# Engineering a nanobody against a Leptospira DUF4926 domain-containing protein

The target was a DUF4926 domain-containing protein from Leptospira.

Target sequence: MSPFKEHEIVRLKRSIDSIPAGAIGTIVFVYHDPRVAYEIEFLDNDGNTLAILAVEEENIEKAPKV

Starting nanobody, numbered sequentially along the chain: EVQLLESGGGLVQPGGSLRLSCAASGRTRSIIVMAWFRQAPGKERELVSEIRSSGSTKYADSVKGRFTISRDNSKNTLYLQMNSLKPEDTAVYYCNALTYYRGEANEYWGQGTLVTVSS

The two are predicted to dock like this:
Amino acid sequence: MSPFKEHEIVRLKRSIDSIPAGAIGTIVFVYHDPRVAYEIEFLDNDGNTLAILAVEEENIEKAPKV
Amino acid sequence: EVQLLESGGGLVQPGGSLRLSCAASGRTRSIIVMAWFRQAPGKERELVSEIRSSGSTKYADSVKGRFTISRDNSKNTLYLQMNSLKPEDTAVYYCNALTYYRGEANEYWGQGTLVTVSS
């Protein structure tokens, strides 16, 4: 059972691959095998895809609802 | 579509050191884990060490304190520093990468580099 689900909004806890800590993204896929990880889409200021990265749970947290 | 190329293997005396390199090319941004495996003659391939994209590392008990895995992201190169080498470390060492991209998981292997620890 994964702690995060598809479509959840998350925040990076630390910089990964030039995406800074604090960046907000949306989970677009959850990997279970061989390892649990979350594919996250980050958008630029214009709403275009800046990056899509798979990261592990230790690197993300739920974003506060606003 | 990741390519992995190992180098740095060779013959070394017990107690010696070697540094293995693995140059990665292709879609390296999708790599979530890189690892070193080894296979001695007549034995199954075993995990030696891994490094995750977060920087977290793991080591087989038999190499803890002697081997150090590291990665240079600017060169897309994985390293294994092997110190205090023993004859039991003799094996072909393989670089391994796991990629996650667009819902697909893929695993890639290098050709291997031979390490011989012998008098």
């Amino acid at each position: 059972m994964s702690p995060f689900k598809e479509h959840e909004i998350v925040r990076l806890k630390r910089s990964i691959d030039s995406i800074p800590a604090g960046a907000i993204g949306t989970i677009v896929f959850v990997y279970h095998d061989p390892r649990v990880a979350y594919e996250i889409e980050f958008l630029d200021n214009d709403g275009n895809t800046l990056a899509i990265l798979a990261v592990e749970e230790e690197n993300i947290e739920k974003a506060p609802k606003v | 579509e990741v390519q992995l190329l190992e180098s740095g293997g060779g013959l070394v005396q017990p107690g010696g050191s070697l540094r293995l390199s693995c140059a990665a090319s292709g879609r390296t941004r999708s790599i979530i884990v890189m690892a070193w495996f080894r296979q001695a003659p007549g034995k199954e391939r075993e995990l030696v060490s891994e490094i995750r994209s977060s920087g977290s590392t793991k080591y087989a008990d038999s190499v803890k304190g002697r081997f150090t895995i590291s990665r240079d992201n600017s060169k897309n190169t994985l390293y294994l520093q092997m110190n205090s080498l023993k004859p039991e470390d003799t094996a072909v060492y393989y670089c391994n990468a796991l990629t996650y991209y667009r819902g697909e998981a893929n695993e890639y292997w290098g050709q291997g580099t031979l390490v011989t620890v012998s008098s």

Nothing was measured in the laboratory: every structure and outcome below was a computed prediction.

## 1. Y100L/G103S

The Y100L/G103S variant was predicted to bind far worse than the starting nanobody, which remained the parent sequence. In CDR3, binder Y100 had nestled among target Y31, P34, R35, A37 and A54, while G103 made backbone hydrogen bonds to target Y31 and E39. The variant could not be placed reliably. Leucine may have filled the tyrosine's site poorly, but the two changes were not separated.

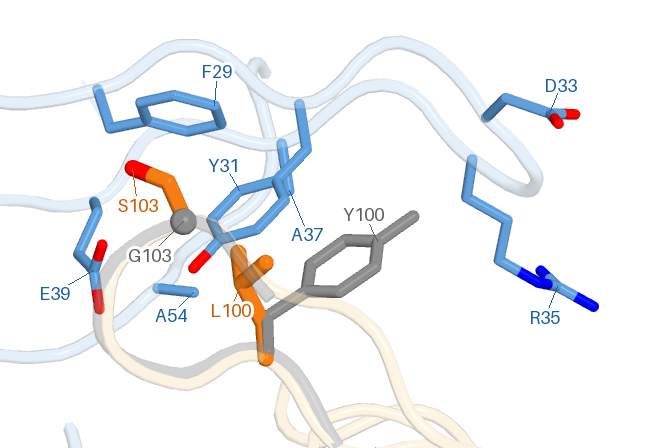
Y100L/G103S laid onto the parent's pose near target Y31, R35 and E39, with old side chains gray, new ones orange and target residues blue. Here and below, any dashes link polar atoms that lie close in one sampled model; only those that persist from model to model count as bonds in the text.

## 2. R52Y/Y100F

In the modelled complex, R52Y/Y100F bound far less favorably than the parent sequence, and its position was uncertain. The changes removed the charge behind binder R52's salt bridges to target E56 and E58, along with the hydroxyl of Y100, which had hydrogen-bonded to the target R35 backbone. Either loss could have mattered.

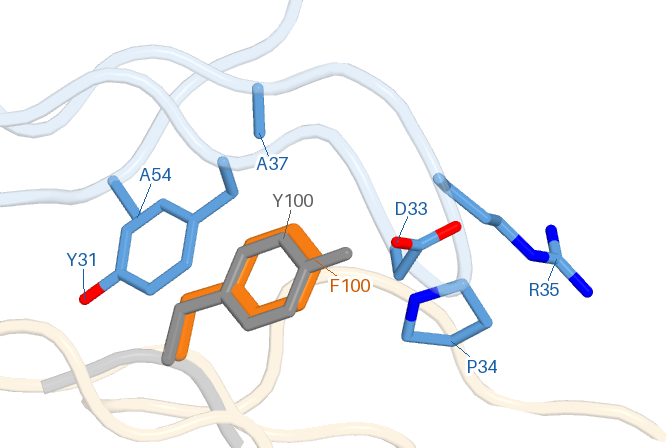
Y100F beside target Y31, P34, R35 and A37.

## 3. E104G/A105E

Were the binder to take on E104G/A105E, the expected result would be a large loss of binding. Both original residues had only grazed target Y31, with A105 also near target D33 and P34, yet no dependable complex emerged. Glycine may have loosened CDR3, or target D33 may have repelled the new glutamate.

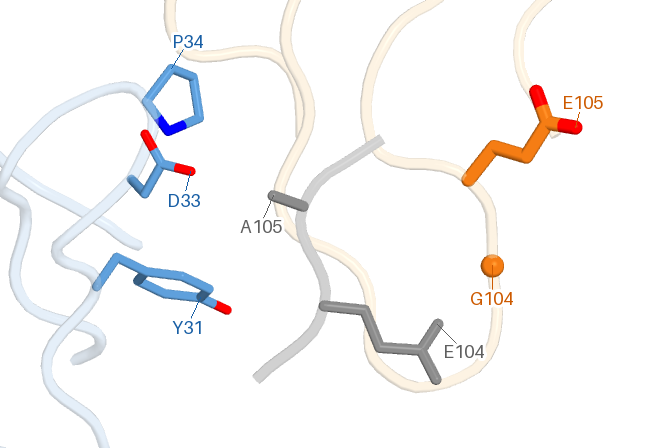
E104G/A105E laid onto the parent's pose near target Y31, D33 and P34.

## 4. I32L/L98E

Per the model, I32L/L98E probably enhanced recognition of the target. In CDR1, binder I32 had made only glancing contact, whereas L32 settled against target R35, V55 and E56. In CDR3, L98 had rested on target P34 and R35, and E98 instead formed a salt bridge with that arginine, while binder E50 lost its own.

Closer packing and charge pairing were both plausible causes, though neither was isolated. This variant became the parent sequence.

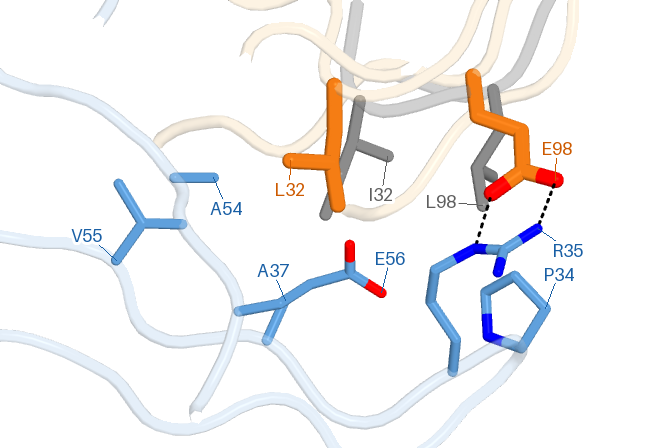
I32L/L98E with target P34, R35, V55 and E56.

## 5. S53Y/E98Y

For S53Y/E98Y, the prediction was much weaker binding, with no trustworthy arrangement of the partners. Tyrosine at binder position 98 could not keep the salt bridge to target R35. The other tyrosine replaced a small serine lying just off target I16 and A54, where its bulk may have been hard to accommodate.

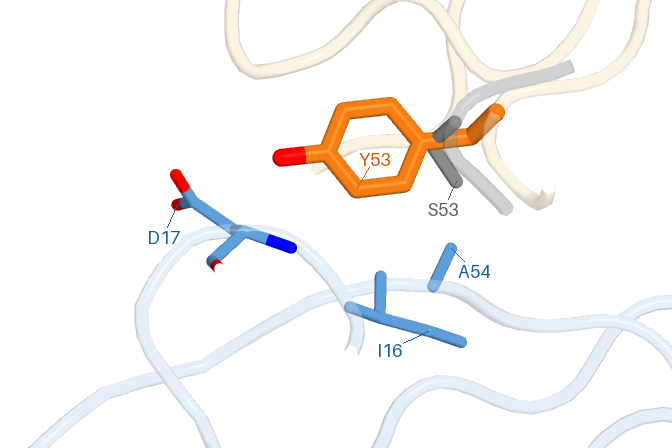
S53Y near target I16, D17 and A54.

## 6. Y100W

When modelled with the target, Y100W bound far less favorably than the parent sequence. This change alone left the nanobody without a reliable binding position. The site formed by target Y31, P34, R35, A37 and A54 apparently required more than aromatic character, and tryptophan's larger ring system probably fitted it poorly.

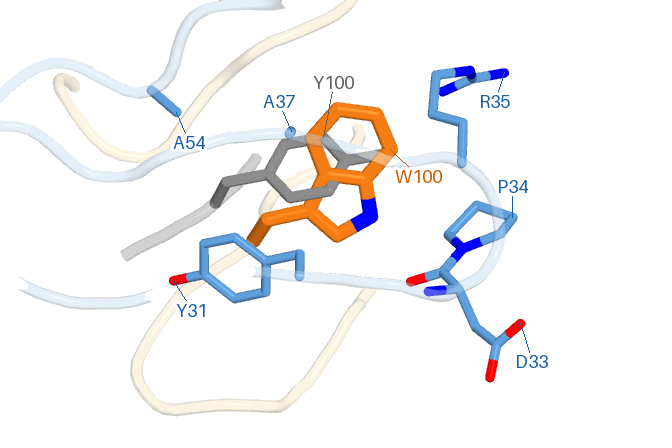
Y100W among target Y31, P34, R35, A37 and A54.

## 7. S56R

Introducing S56R produced essentially no change in predicted binding. Binder S56 had lacked a stable contact, and arginine reached target E56 and E58 to form salt bridges. Such pairs can yield little because charged groups must shed water and lose mobility to meet. The parent sequence was retained.

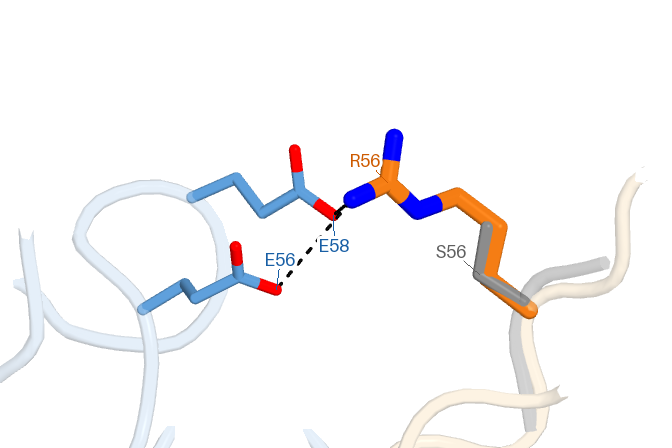
S56R with target E56 and E58.

## 8. E98D/G103Y

According to the model, E98D/G103Y probably impaired recognition severely, and no convincing complex was found. The shorter aspartate may have failed to reach target R35. Alternatively, tyrosine may have disturbed the backbone hydrogen bond from binder position 103 to target Y31.

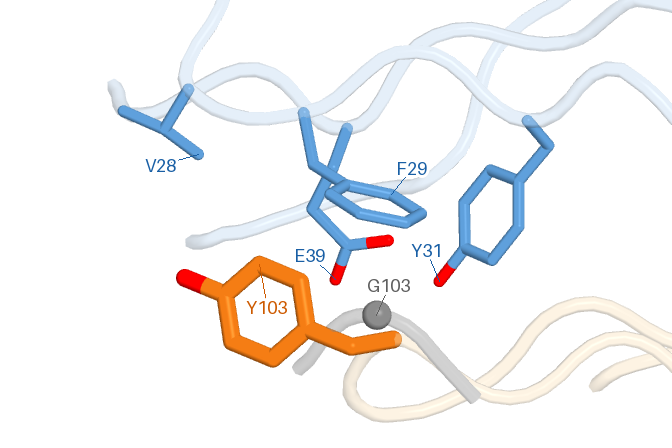
G103Y near target F29, Y31 and E39.

## 9. R29S/G103I

The R29S/G103I variant was predicted to bind worse. Binder R29 had held target D17 through packing, a salt bridge and a hydrogen bond to its backbone, whereas serine scarcely reached it. Binder I103 kept the backbone bond to target Y31 and added packing against target F29. Losing the arginine, the glycine's flexibility, or both may have outweighed that addition.

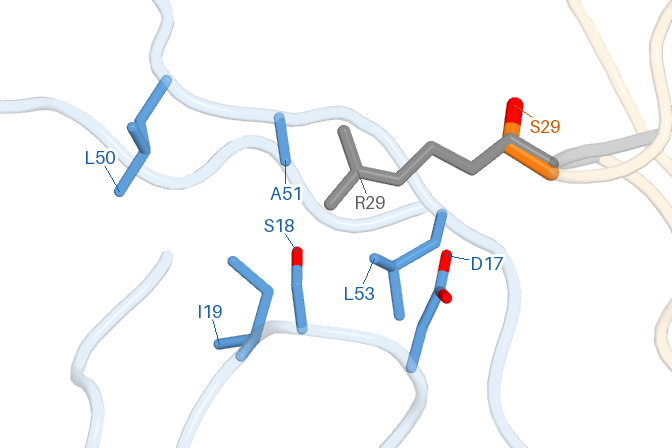
R29S near target D17 and L53.

## 10. R52S

In the computed complex, R52S bound about as favorably as the parent sequence. Binder R52 had paired with target E56 but lay near the like-charged target R35. Serine hydrogen-bonded to E56 instead, and binder E50 regained its salt bridge to R35. Meanwhile, binder Y100 lost packing against target R35 and A54, so gains and losses may have cancelled. The parent sequence stayed as it was.

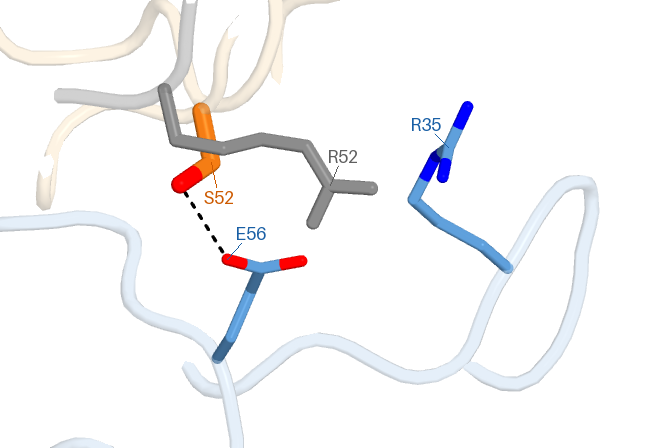
R52S beside target R35 and E56.

## 11. R52L/G103R

Were the binder to adopt R52L/G103R, little change in binding would be expected. Binder L52 leaned on target E56, and binder E50 again paired with target R35. Binder R103 formed a salt bridge to target E6, lay against target F29 and made backbone bonds to target Y31 and E39, so a large residue could fit here. Binder L32, however, lost some packing, perhaps offsetting these gains. Neither change was kept.

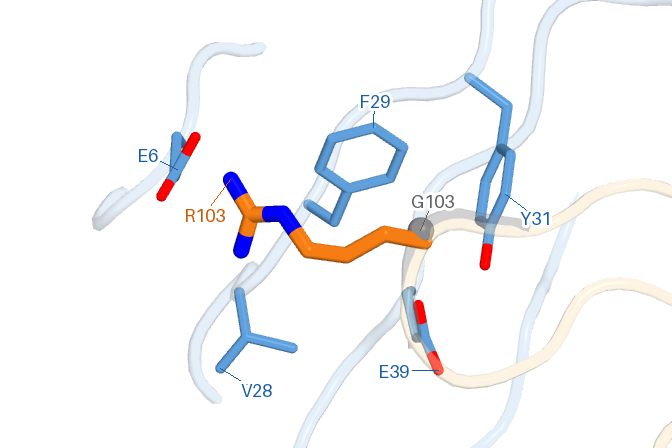
G103R with target E6, F29, Y31 and E39.

## 12. R29K/S54K

Per the model, R29K/S54K probably impaired recognition. Although still positive, binder K29 did not maintain arginine's contacts with target D17. Binder position 54 shifted from target I16 to N59, and binder L32 lost its packing against target R35 and V55. Either lysine could have been responsible.

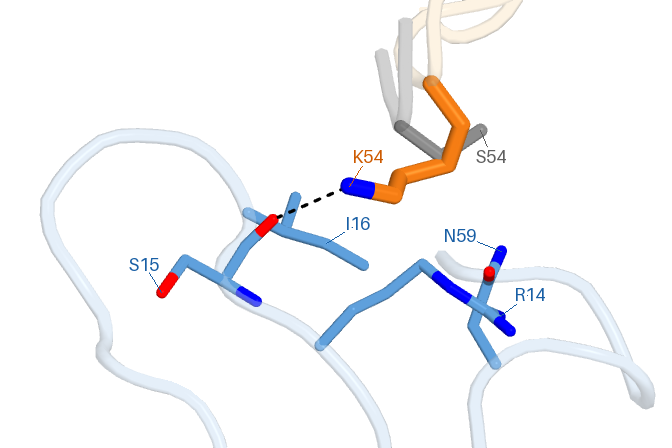
S54K near target R14, I16 and N59.

## 13. I31F

The I31F variant was predicted to bind about the same and was not retained. Neither side chain at binder position 31 engaged the target consistently. Nearby, binder R29 lost its salt bridge and hydrogen bond to target D17, while binder S30 gained a hydrogen bond to it, suggesting that these contacts could rearrange at little cost.

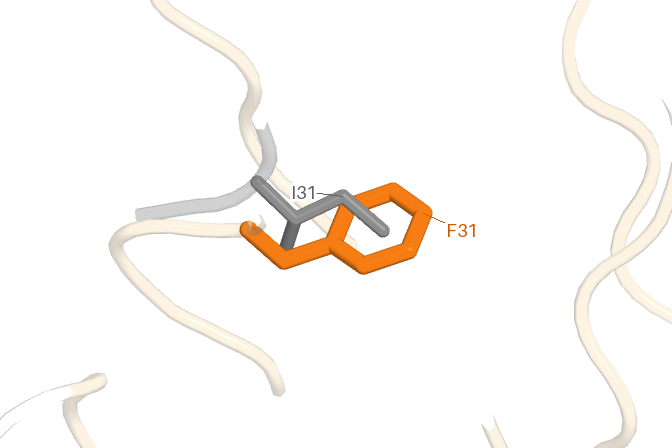
I31F, with no target residue close enough to be drawn.

## 14. S56R/E104I

In the modelled complex, S56R/E104I bound more favorably and became the parent sequence. Binder R56 formed salt bridges to target E56 and E58, while R29 lost its polar contacts with target D17. Binder I104, like the glutamate before it, only brushed target Y31.

Because S56R alone had been neutral in the same parent, E104I appeared to make the difference, by itself or together with R56. Its contacts did not explain why.

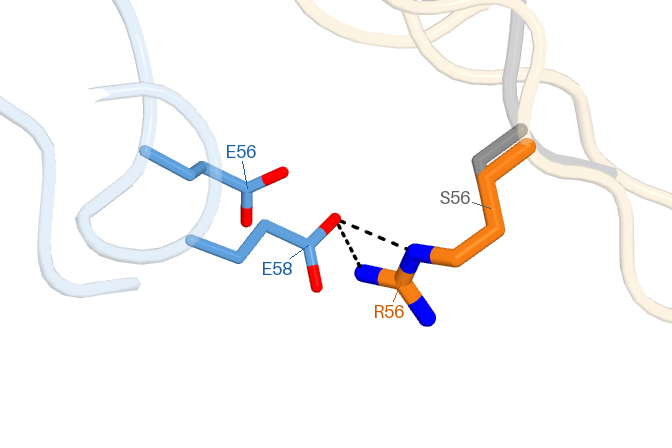
S56R alongside target E56 and E58.

## 15. L32E/Y100H

Introducing L32E/Y100H led to a large predicted loss of binding and left the binder's placement unresolved. Glutamate put a negative charge where binder L32 had rested against target V55 and the acidic E56. Histidine offered a smaller, more polar ring than binder Y100. Both were plausible liabilities.

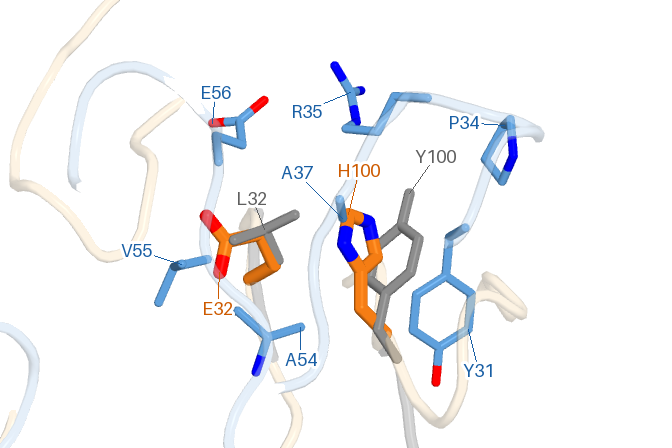
L32E/Y100H laid onto the parent's pose near target Y31, R35, V55 and E56.

## 16. G103D

By the model's estimate, G103D probably weakened recognition. Binder D103 gained packing against target F29 and kept the backbone bond to target Y31, but lost the one to target E39. With target E6 and E39 nearby, a negative charge probably suited this position poorly, consistent with the tolerance of arginine in variant 11.

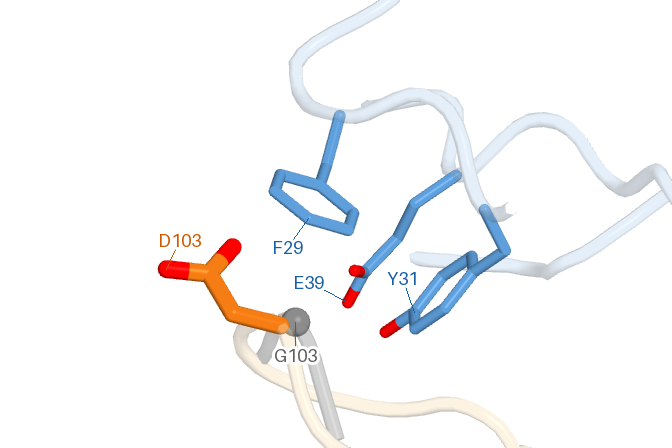
G103D with target F29, Y31 and E39.

## 17. R52S

Made in the current parent, R52S was predicted to bind better and was carried forward. Serine gave up the salt bridge to target E56 but removed a positive charge near target R35, which again paired with binder E50. Binder S54 gained a hydrogen bond to target N59. Binder R56 lost target E58 and now lay near R35, but kept its bridge to E56.

The same change had been neutral in variant 10. A reasonable inference was that R56 had since made R52 redundant as a partner for target E56.

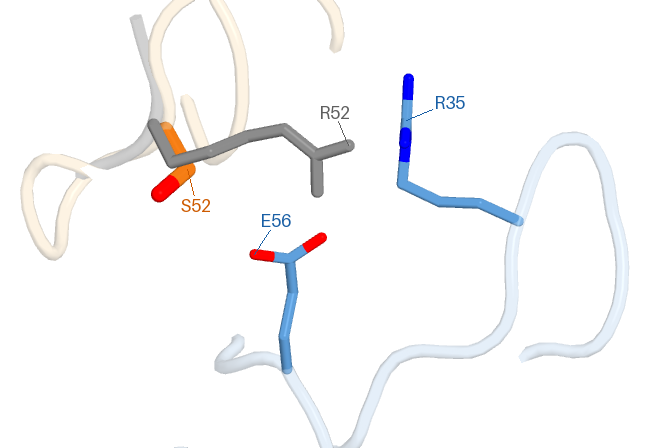
R52S near target R35 and E56.

## 18. S54R

When modelled with the target, S54R bound far less favorably than the parent sequence. Binder S54 had fitted against target I16 and hydrogen-bonded to target N59. Arginine lost both interactions and lay against target N59 and R14 instead. Repulsion from R14, together with the added bulk, probably accounted for the loss.

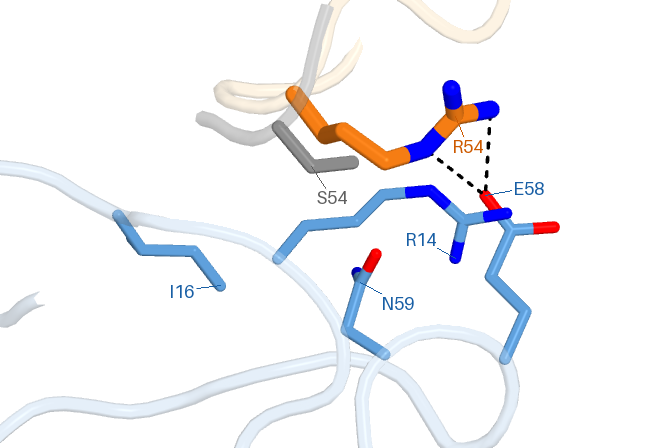
S54R among target R14, I16, E58 and N59.

## The final design and the target's preferences

The best design was variant 17, carrying I32L/R52S/S56R/L98E/E104I. It was predicted to bind far better than the starting nanobody, with a confidently modelled interface.

Final sequence: EVQLLESGGGLVQPGGSLRLSCAASGRTRSILVMAWFRQAPGKERELVSEISSSGRTKYADSVKGRFTISRDNSKNTLYLQMNSLKPEDTAVYYCNAETYYRGIANEYWGQGTLVTVSS

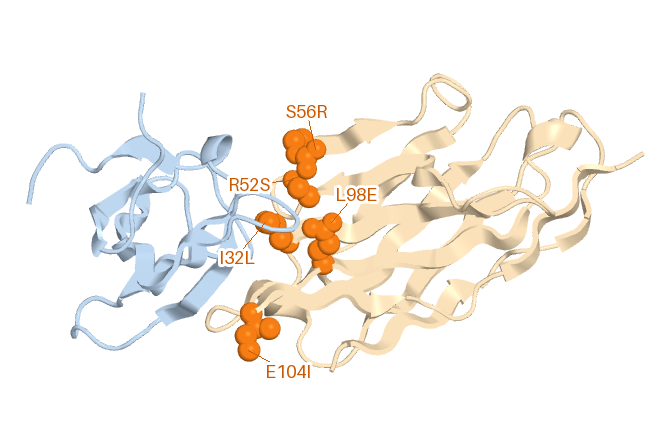
The whole final complex, with the target pale blue, the binder pale orange and side chains that differ from the start as orange spheres.

In CDR3, the predictions favored tyrosine at binder position 100, seated among target Y31, P34, R35, A37 and A54. Every variant replacing it fared far worse, although only tryptophan was tested alone. The backbone of binder residues 101 to 104 supplied hydrogen bonds to target Y31 and E39, with glycine a sound choice at 103 and isoleucine preferred to glutamate at 104.

Around target R35, they favored glutamates at binder positions 50 and 98, with hydrophobic packing from L32 and V33. In CDR2, the best arrangement combined arginine at 56, paired with target E56, and small serines at 52 and 54. Binder R29, opposite target D17, seemed worth keeping, though its contribution was never isolated.

The predictions argued against a long, positive side chain at binder position 54, near target R14, and an acidic one at 103. Less certainly, because the changes came in pairs, they also disfavored acidic residues at 32 and 105 and the replacement of E98.